Biochemist: This site on a putative thioesterase from Prevotellaceae mixes greasy side chains with arginines, so a binder has to cover nonpolar surface while accommodating the charges beside it.

The target sequence is: MKKIINPYLGKKGYKCICCSPDNPIGLHLQFWEEGDEVLTKWSPSENYQGWVDTLHGGVIAMLMDEVAGWVVNRKLQTAGMTTRLDVKYRQPVMTTEPLITIKGHISAQRRNIVTIHLTLENAKSEICDEADATYFTFGPERAKEMGFDGCAVEGEE

The starting minibinder, 85 residues long, is: QDISDMSYDEIIAALRRLIAIAEDDDSSFEELQEAFAIAVDFVDVMQRILDENDDDDDEEVDRVYNYFAEAFEAAFHAIFRHRRQ

Predicted starting complex, target first:
């Protein structure tokens, strides 16, 4: 498992709620690559509940979308835009989970339209949620205009 | 007209109109937002066309898709540049 280097650090205006270390209310997520997958790990808390003791479904969707964007950055070395996110909530995720794992991989790619399949696993490795994200990806010049200039892992620089 | 009922020629005509809006320096932000929303609606149509022709070197599929990709990128970047001015 190789740690992905955050390519957005120091970019003007970068305060992503999921991954920016400079967002004071953010989740400060970090990401890893393992085979075909990109993943993050996160410990929820009662501050992120929807119903009492359960993780908010919108927070789950936000985590899913974030991992999908990092799959595009790392696997396709470009930026993209989410055009659709379809989440299936199979079982509750408790805010007391010690650690959850969100994983994503490219499941289909036709031209600039990319589908990413995502899962959220609890600490027992049970799949609690699944999603499919659809991305439109940009060429490298357009991605640079958006602030993306590459996505490496530690040791690859 | 419902997007799902459009012929390839009708799709291309619609996409060319979106490109014209996106490339017109006089387009309002509202016009750019509307053009982009329409381009996003075509994503599902393009996925369906590509899925139906995944083993095919159909030049008309290529032509339709290339107009879609151009419209999507042009509309998105026109909005992006407008916001950063």
């Amino acid at each position: 498992m190789k740690k992905i280097i955050n390519p957005y650090l120091g970019k003007k205006g970068y305060k992503c709620i999921c991954c920016s270390p400079d967002n004071p209310i953010g989740l400060h997520l970090q990401f890893w690559e393992e085979g075909d997958e990109v993943l993050t790990k996160w410990s929820p808390s009662e501050n992120y509940q929807g119903w009492v003791d359960t993780l908010h479904g919108g927070v789950i969707a936000m985590l899913m979308d974030e991992v999908a964007g990092w799959v595009v950055n790392r696997k396709l070395q470009t930026a993209g835009m989410t055009t659709r996110l379809d989440v299936k909530y199979r079982q509750p995720v408790m805010t007391t989970e010690p650690l959850i794992t969100i994983k994503g991989h490219i499941s289909a790619q036709r031209r600039n339209i990319v589908t990413i399949h995502l899962t959220l696993e609890n600490a027992k490795s049970e799949i609690c949620d699944e999603a499919d994200a659809t991305y439109f990806t940009f060429g490298p010049e357009r991605a640079k205009e958006m602030g993306f200039d590459g996505c490496a892992v530690e040791g690859e620089e | 007209q419902d997007i799902s009922d459009m012929s390839y020629d009708e799709i291309i005509a619609a996409l060319r109109r979106l490109i014209a809006i996106a490339e017109d320096d006089d387009s309002s932000f509202e016009e750019l937002q509307e053009a982009f929303a329409i381009a996003v609606d075509f994503v599902d149509v393009m996925q369906r066309i590509l899925d139906e022709n995944d083993d095919d070197d159909d030049e008309e599929v290529d032509r339709v898709y290339n107009y879609f990709a151009e419209a999507f990128e042009a509309a998105f970047h026109a909005i992006f540049r407008h916001r950063r001015q």

How do they meet?

Structural biologist: All the structures and binding outcomes here are computed, not measured. The binder's second and third helices lie against the target's strand residues M81, T83, I113 and F136, with R84, R110, R111 and R142 nearby. Each round is compared with the current lead, initially the starting design.

Biochemist: Does F80R reduce the binder's hold on the target?

Structural biologist: No, the predicted hold is about the same. F80, in the third helix, rests against the target's M146, whereas arginine only grazes M146 and E145. That aromatic contact seems dispensable here. The starting design remains the current lead.

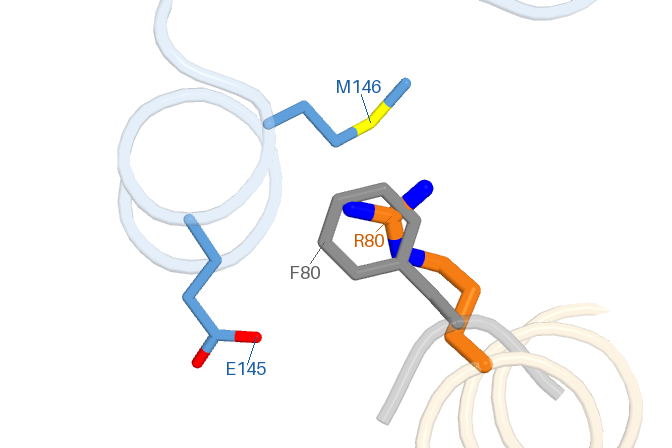
F80R beside the target's E145 and M146, with the old side chain gray, the new one orange and target residues blue. Only one of the repeated predictions is pictured each time, with dashes for its possible hydrogen bonds; only those that persist from model to model count as bonds in the text.

Biochemist: Assess whether N66L/F72V damages binding.

Structural biologist: It does; predicted binding suffers. Both lie in the third helix, where position 66 has no lasting target contact either way. F72 spans the target's T83, F136 and F138, but valine reaches only F136. Although the binder's V40 now meets T83, losing the ring is the likelier cause. The pair is dropped.

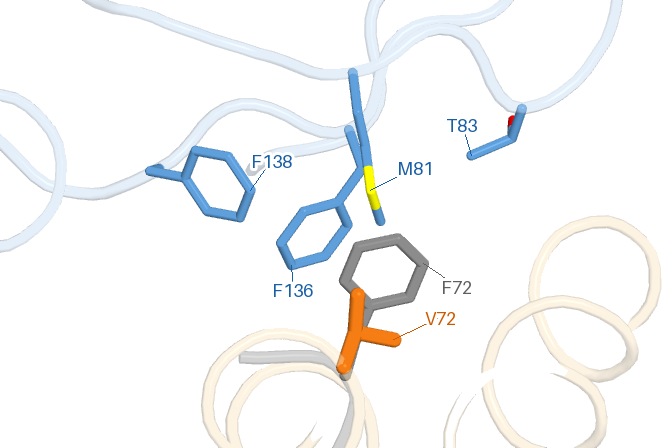
F72V with the target's M81, T83, F136 and F138.

Biochemist: In which direction does F36I/V43Q push binding?

Structural biologist: Downward, in the prediction. On the second helix, F36 lies against the target's M81, which isoleucine hardly reaches. V43 touches the target's T83; glutamine hydrogen-bonds to it and also meets I113. Contacts shift elsewhere too, and the binder's D44 loses its salt bridge to the target's R84. Either change could be responsible, and neither is kept.

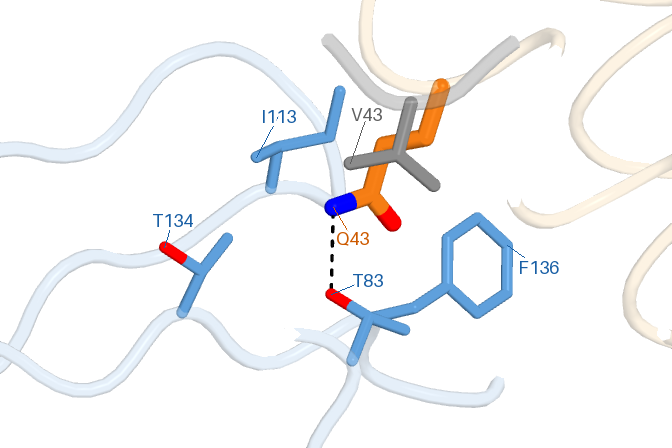
V43Q with the target's T83, I113, T134 and F136.

Biochemist: After D62N, how well does this binder bind?

Structural biologist: Probably about as well as before, by prediction. This third-helix position trades a salt bridge with the target's R111 for a hydrogen bond, so a neutral partner appears sufficient. The binder's E73 also loses its salt bridge to the target's R142. The current lead stands.

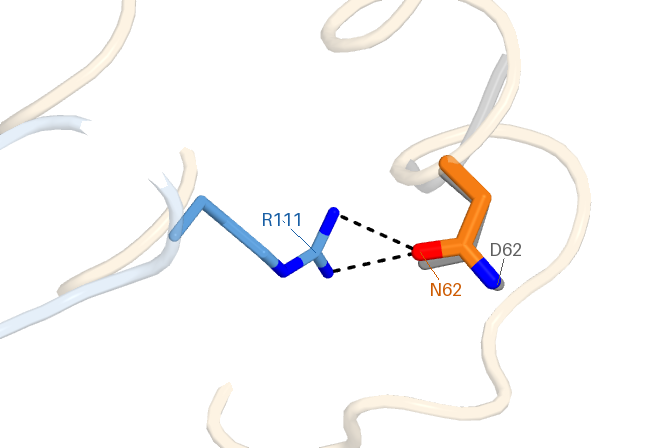
D62N beside the target's R111.

Biochemist: What's the binding outcome of Q47L?

Structural biologist: No meaningful shift is predicted. Q47, in the second helix, touches the target's I113, and leucine adds R110. The extra contact brings no evident benefit, so the change is set aside.

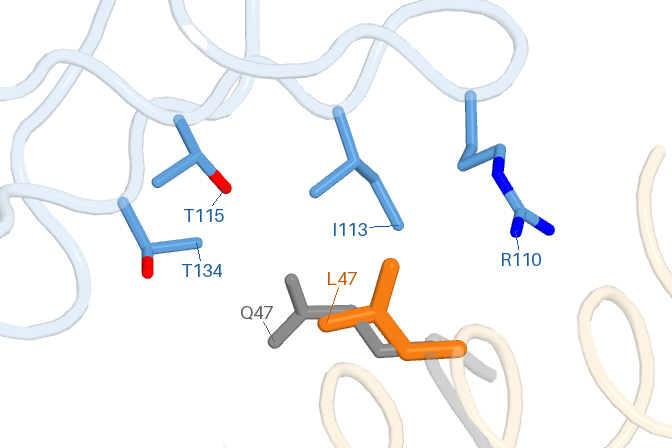
Q47L with the target's R110, I113, T115 and T134.

Biochemist: Does Q47I/D62N loosen the hold?

Structural biologist: No, the modelled hold becomes firmer. Isoleucine extends position 47's reach from the target's I113 to R110, and N62 again hydrogen-bonds to R111. The binder's D51 now nestles against R110, while its D54 gives up a salt bridge there. Since D62N alone made little difference, isoleucine probably matters, perhaps in combination with it. Leucine reached the same residues, so the contacts don't explain isoleucine's advantage. Both changes enter the current lead.

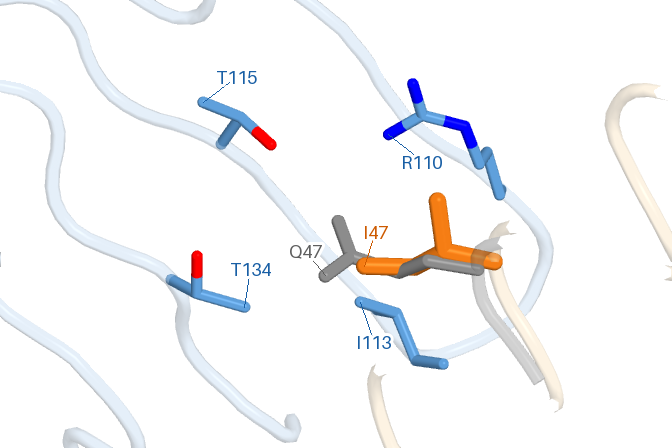
Q47I with the target's R110, I113, T115 and T134.

Biochemist: Assess whether V43F/R81Y harms binding.

Structural biologist: It does; computed binding weakens. The binder's position 81, in the third helix, has no persistent partner before or after. Phenylalanine at 43 keeps valine's contacts with the target's T83 and I113 and adds T134 and F136. However, the binder's F68 loses I113, F72 loses F138, and D51 sits less closely against R110. The ring may crowd its neighbours, though it isn't tested alone. Both are discarded.

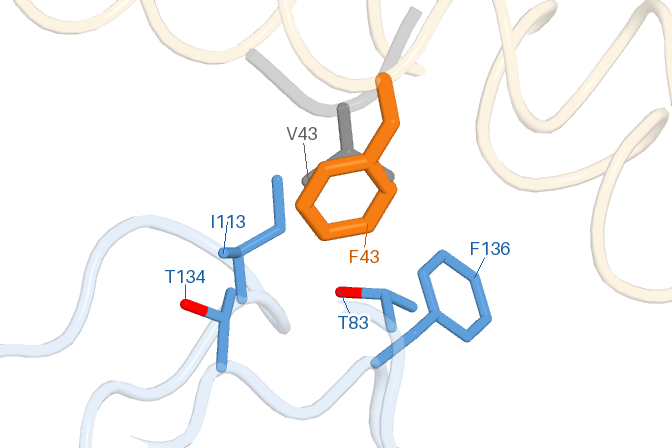
V43F with the target's T83, I113, T134 and F136.

Biochemist: Which way does H77F push binding?

Structural biologist: Upward, according to the prediction. H77, in the third helix, touches the target's R142 and M146. Phenylalanine keeps both and adds F138 and E145. A larger, nonpolar ring plausibly suits the aromatic and methionine side chains there, as well as the carbon stems of the charged ones. H77F joins the current lead.

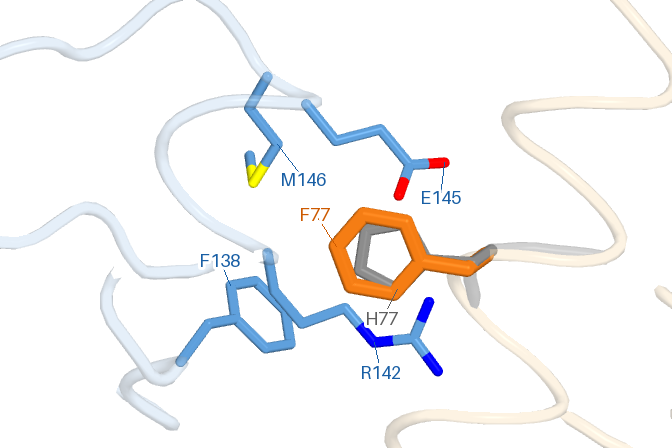
H77F with the target's F138, R142, E145 and M146.

Biochemist: After D54G, how well does it bind?

Structural biologist: Probably about as well as before, in the model. D54 sits in a binder loop and no longer has a regular target partner, and glycine has none either. The current lead keeps aspartate.

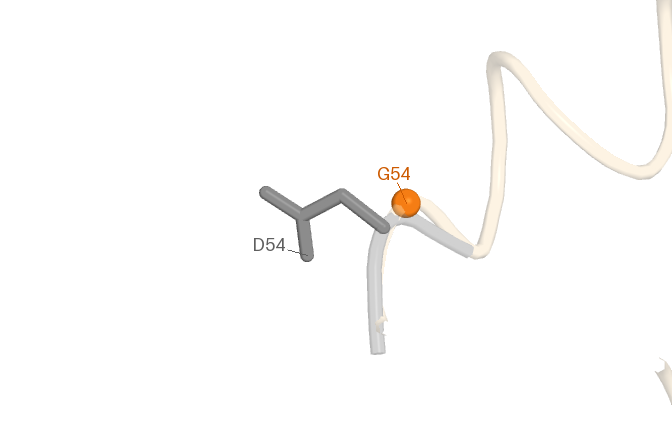
D54G, with no target residue close enough to be drawn.

Biochemist: What's the outcome of E73M/F76I?

Structural biologist: No meaningful shift in predicted binding. At 73, in the third helix, methionine keeps the contacts with the target's F136 and F138 but forfeits the salt bridge to R142. Isoleucine at 76 retains the target's M81 while losing F138 and M146. The binder's F80 picks up M146, which may compensate, but its F72 loses F138 and its R81 loses a salt bridge to E145. The contacts don't fully explain this tolerance. Neither change is adopted.

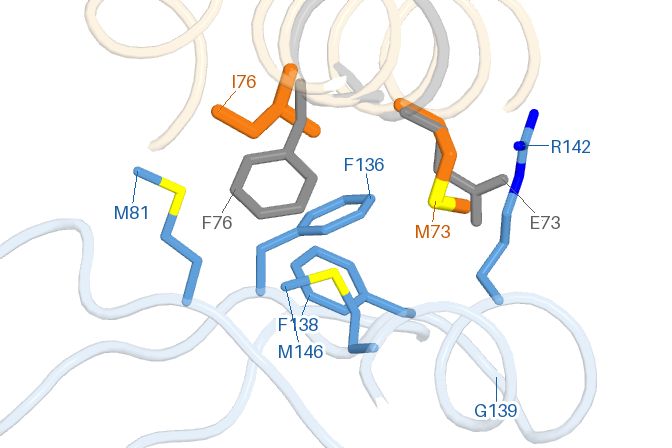
E73M/F76I with the target's M81, F136, F138, G139, R142 and M146.

Biochemist: Does L50Q reduce the hold?

Structural biologist: Yes, the predicted hold is reduced. L50, in the second helix, lies against the target's R110 and R111. Glutamine touches both and even hydrogen-bonds to R111. Arginine has a hydrocarbon stem beneath its charged tip, and covering that with leucine may be worth more than a hydrogen bond that water could also supply. Leucine stays.

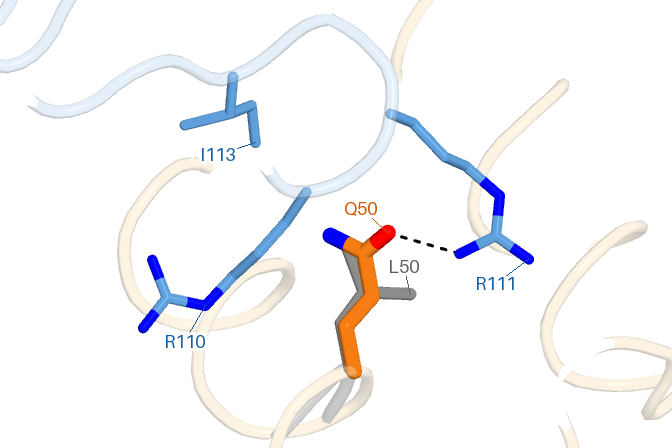
L50Q with the target's R110, R111 and I113.

Biochemist: Assess whether V43A damages binding.

Structural biologist: It does; modelled binding suffers. Valine sits against the target's T83 and I113, which alanine scarcely touches, and the binder's I47 loses R110. Alanine probably leaves the space underfilled. Together with the glutamine and phenylalanine designs, this suggests a need for a medium-sized nonpolar side chain. Valine stays.

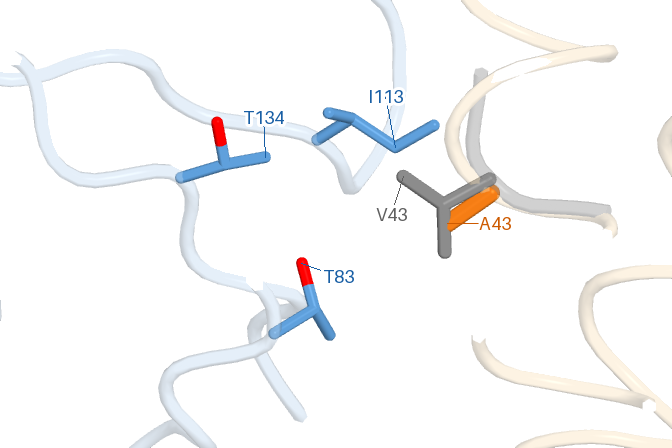
V43A with the target's T83, I113 and T134.

Biochemist: In which direction does I38E push binding?

Structural biologist: Nowhere; predicted binding stays put. Although position 38 belongs to the second helix, neither side chain engages the target consistently, so the added charge presumably has little to act on. The current lead is unchanged.

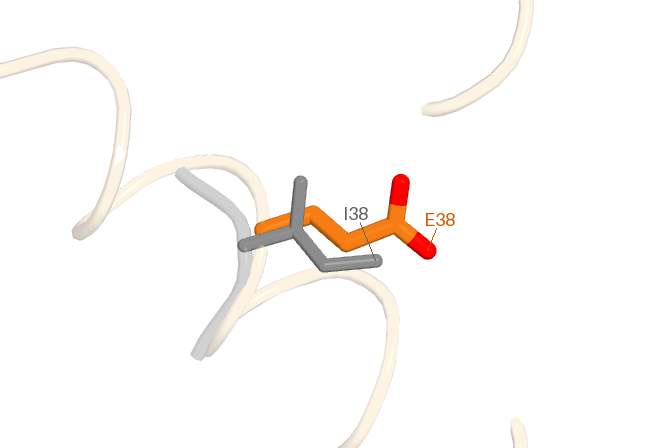
I38E, with no target residue near enough to show.

Biochemist: After S7T/F36L, how well does the binder bind?

Structural biologist: Probably better than before, going by the prediction. Position 7, in a loop, has no sustained target contact as serine or threonine. Leucine at 36 preserves phenylalanine's contact with the target's M81, and the binder's F72 now reaches M81 too. Leucine may make room for that ring while staying in touch itself, which isoleucine hardly did, but neither change is isolated. Both go into the current lead.

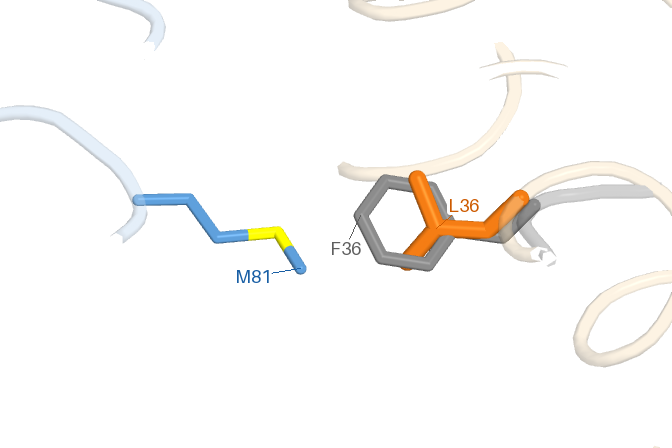
F36L beside the target's M81.

Biochemist: What's the binding outcome of H82A?

Structural biologist: No meaningful shift is expected. Near the end of the third helix, neither histidine nor alanine holds a contact with the target. The change is left out.

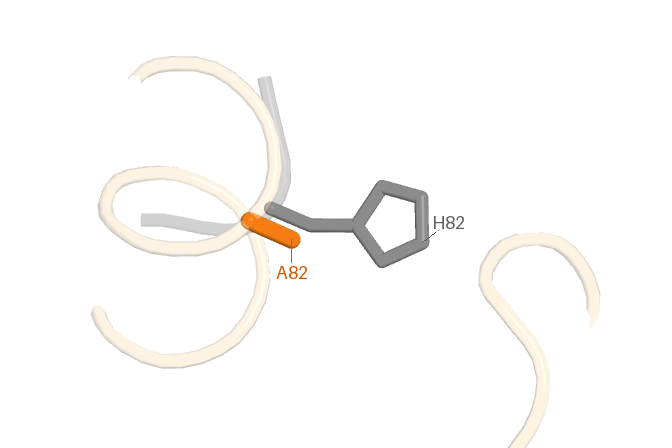
H82A, with no target residue within drawing range.

Biochemist: Which design comes out best overall?

Structural biologist: The one carrying S7T/F36L/Q47I/D62N/H77F. It is predicted to bind far better than the starting design, with a confidently modelled interface.

Its sequence is: QDISDMTYDEIIAALRRLIAIAEDDDSSFEELQEALAIAVDFVDVMIRILDENDDDDDEEVNRVYNYFAEAFEAAFFAIFRHRRQ

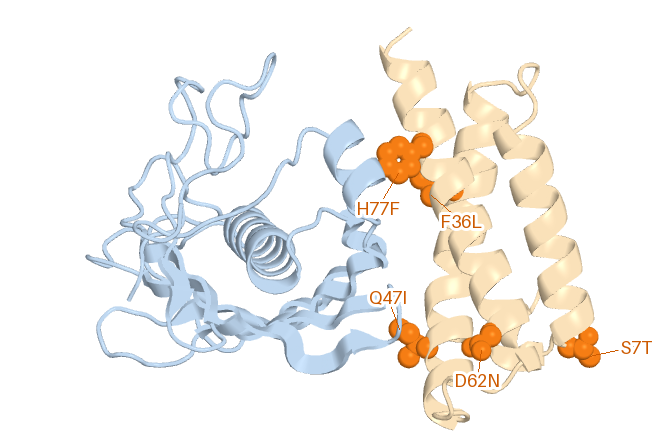
The whole final complex, with the target pale blue, the binder pale orange and side chains that differ from the start as orange spheres.

Biochemist: So what does this target want from a binder?

Structural biologist: The predictions favor well-fitted nonpolar side chains along both helices. On the binder's second helix, that means L36 against the target's M81, V43 against T83 and I113, I47 against I113 and R110, and L50 along R110 and R111. On the third, they favor aromatic rings: F72 across the target's M81, T83, F136 and F138, and F77 against F138, R142, E145 and M146. The binder's Y65 and F68 also cover I113, and Y65 hydrogen-bonds to the target's N112, though neither is varied.

Polar partners complete the modelled interface, with the binder's D44 and D51 pairing with the target's R84 and R110. Charge seems optional at binder positions 62 and 73, and the rings at 76 and 80 appear replaceable.

The predictions argue against alanine at binder position 43 and glutamine at 50. Less certainly, because those changes came in pairs, they disfavor a bulky or polar residue at 43, isoleucine at 36 and a small side chain at 72. They favor matching size and chemistry to each patch over simply adding contacts or hydrogen bonds.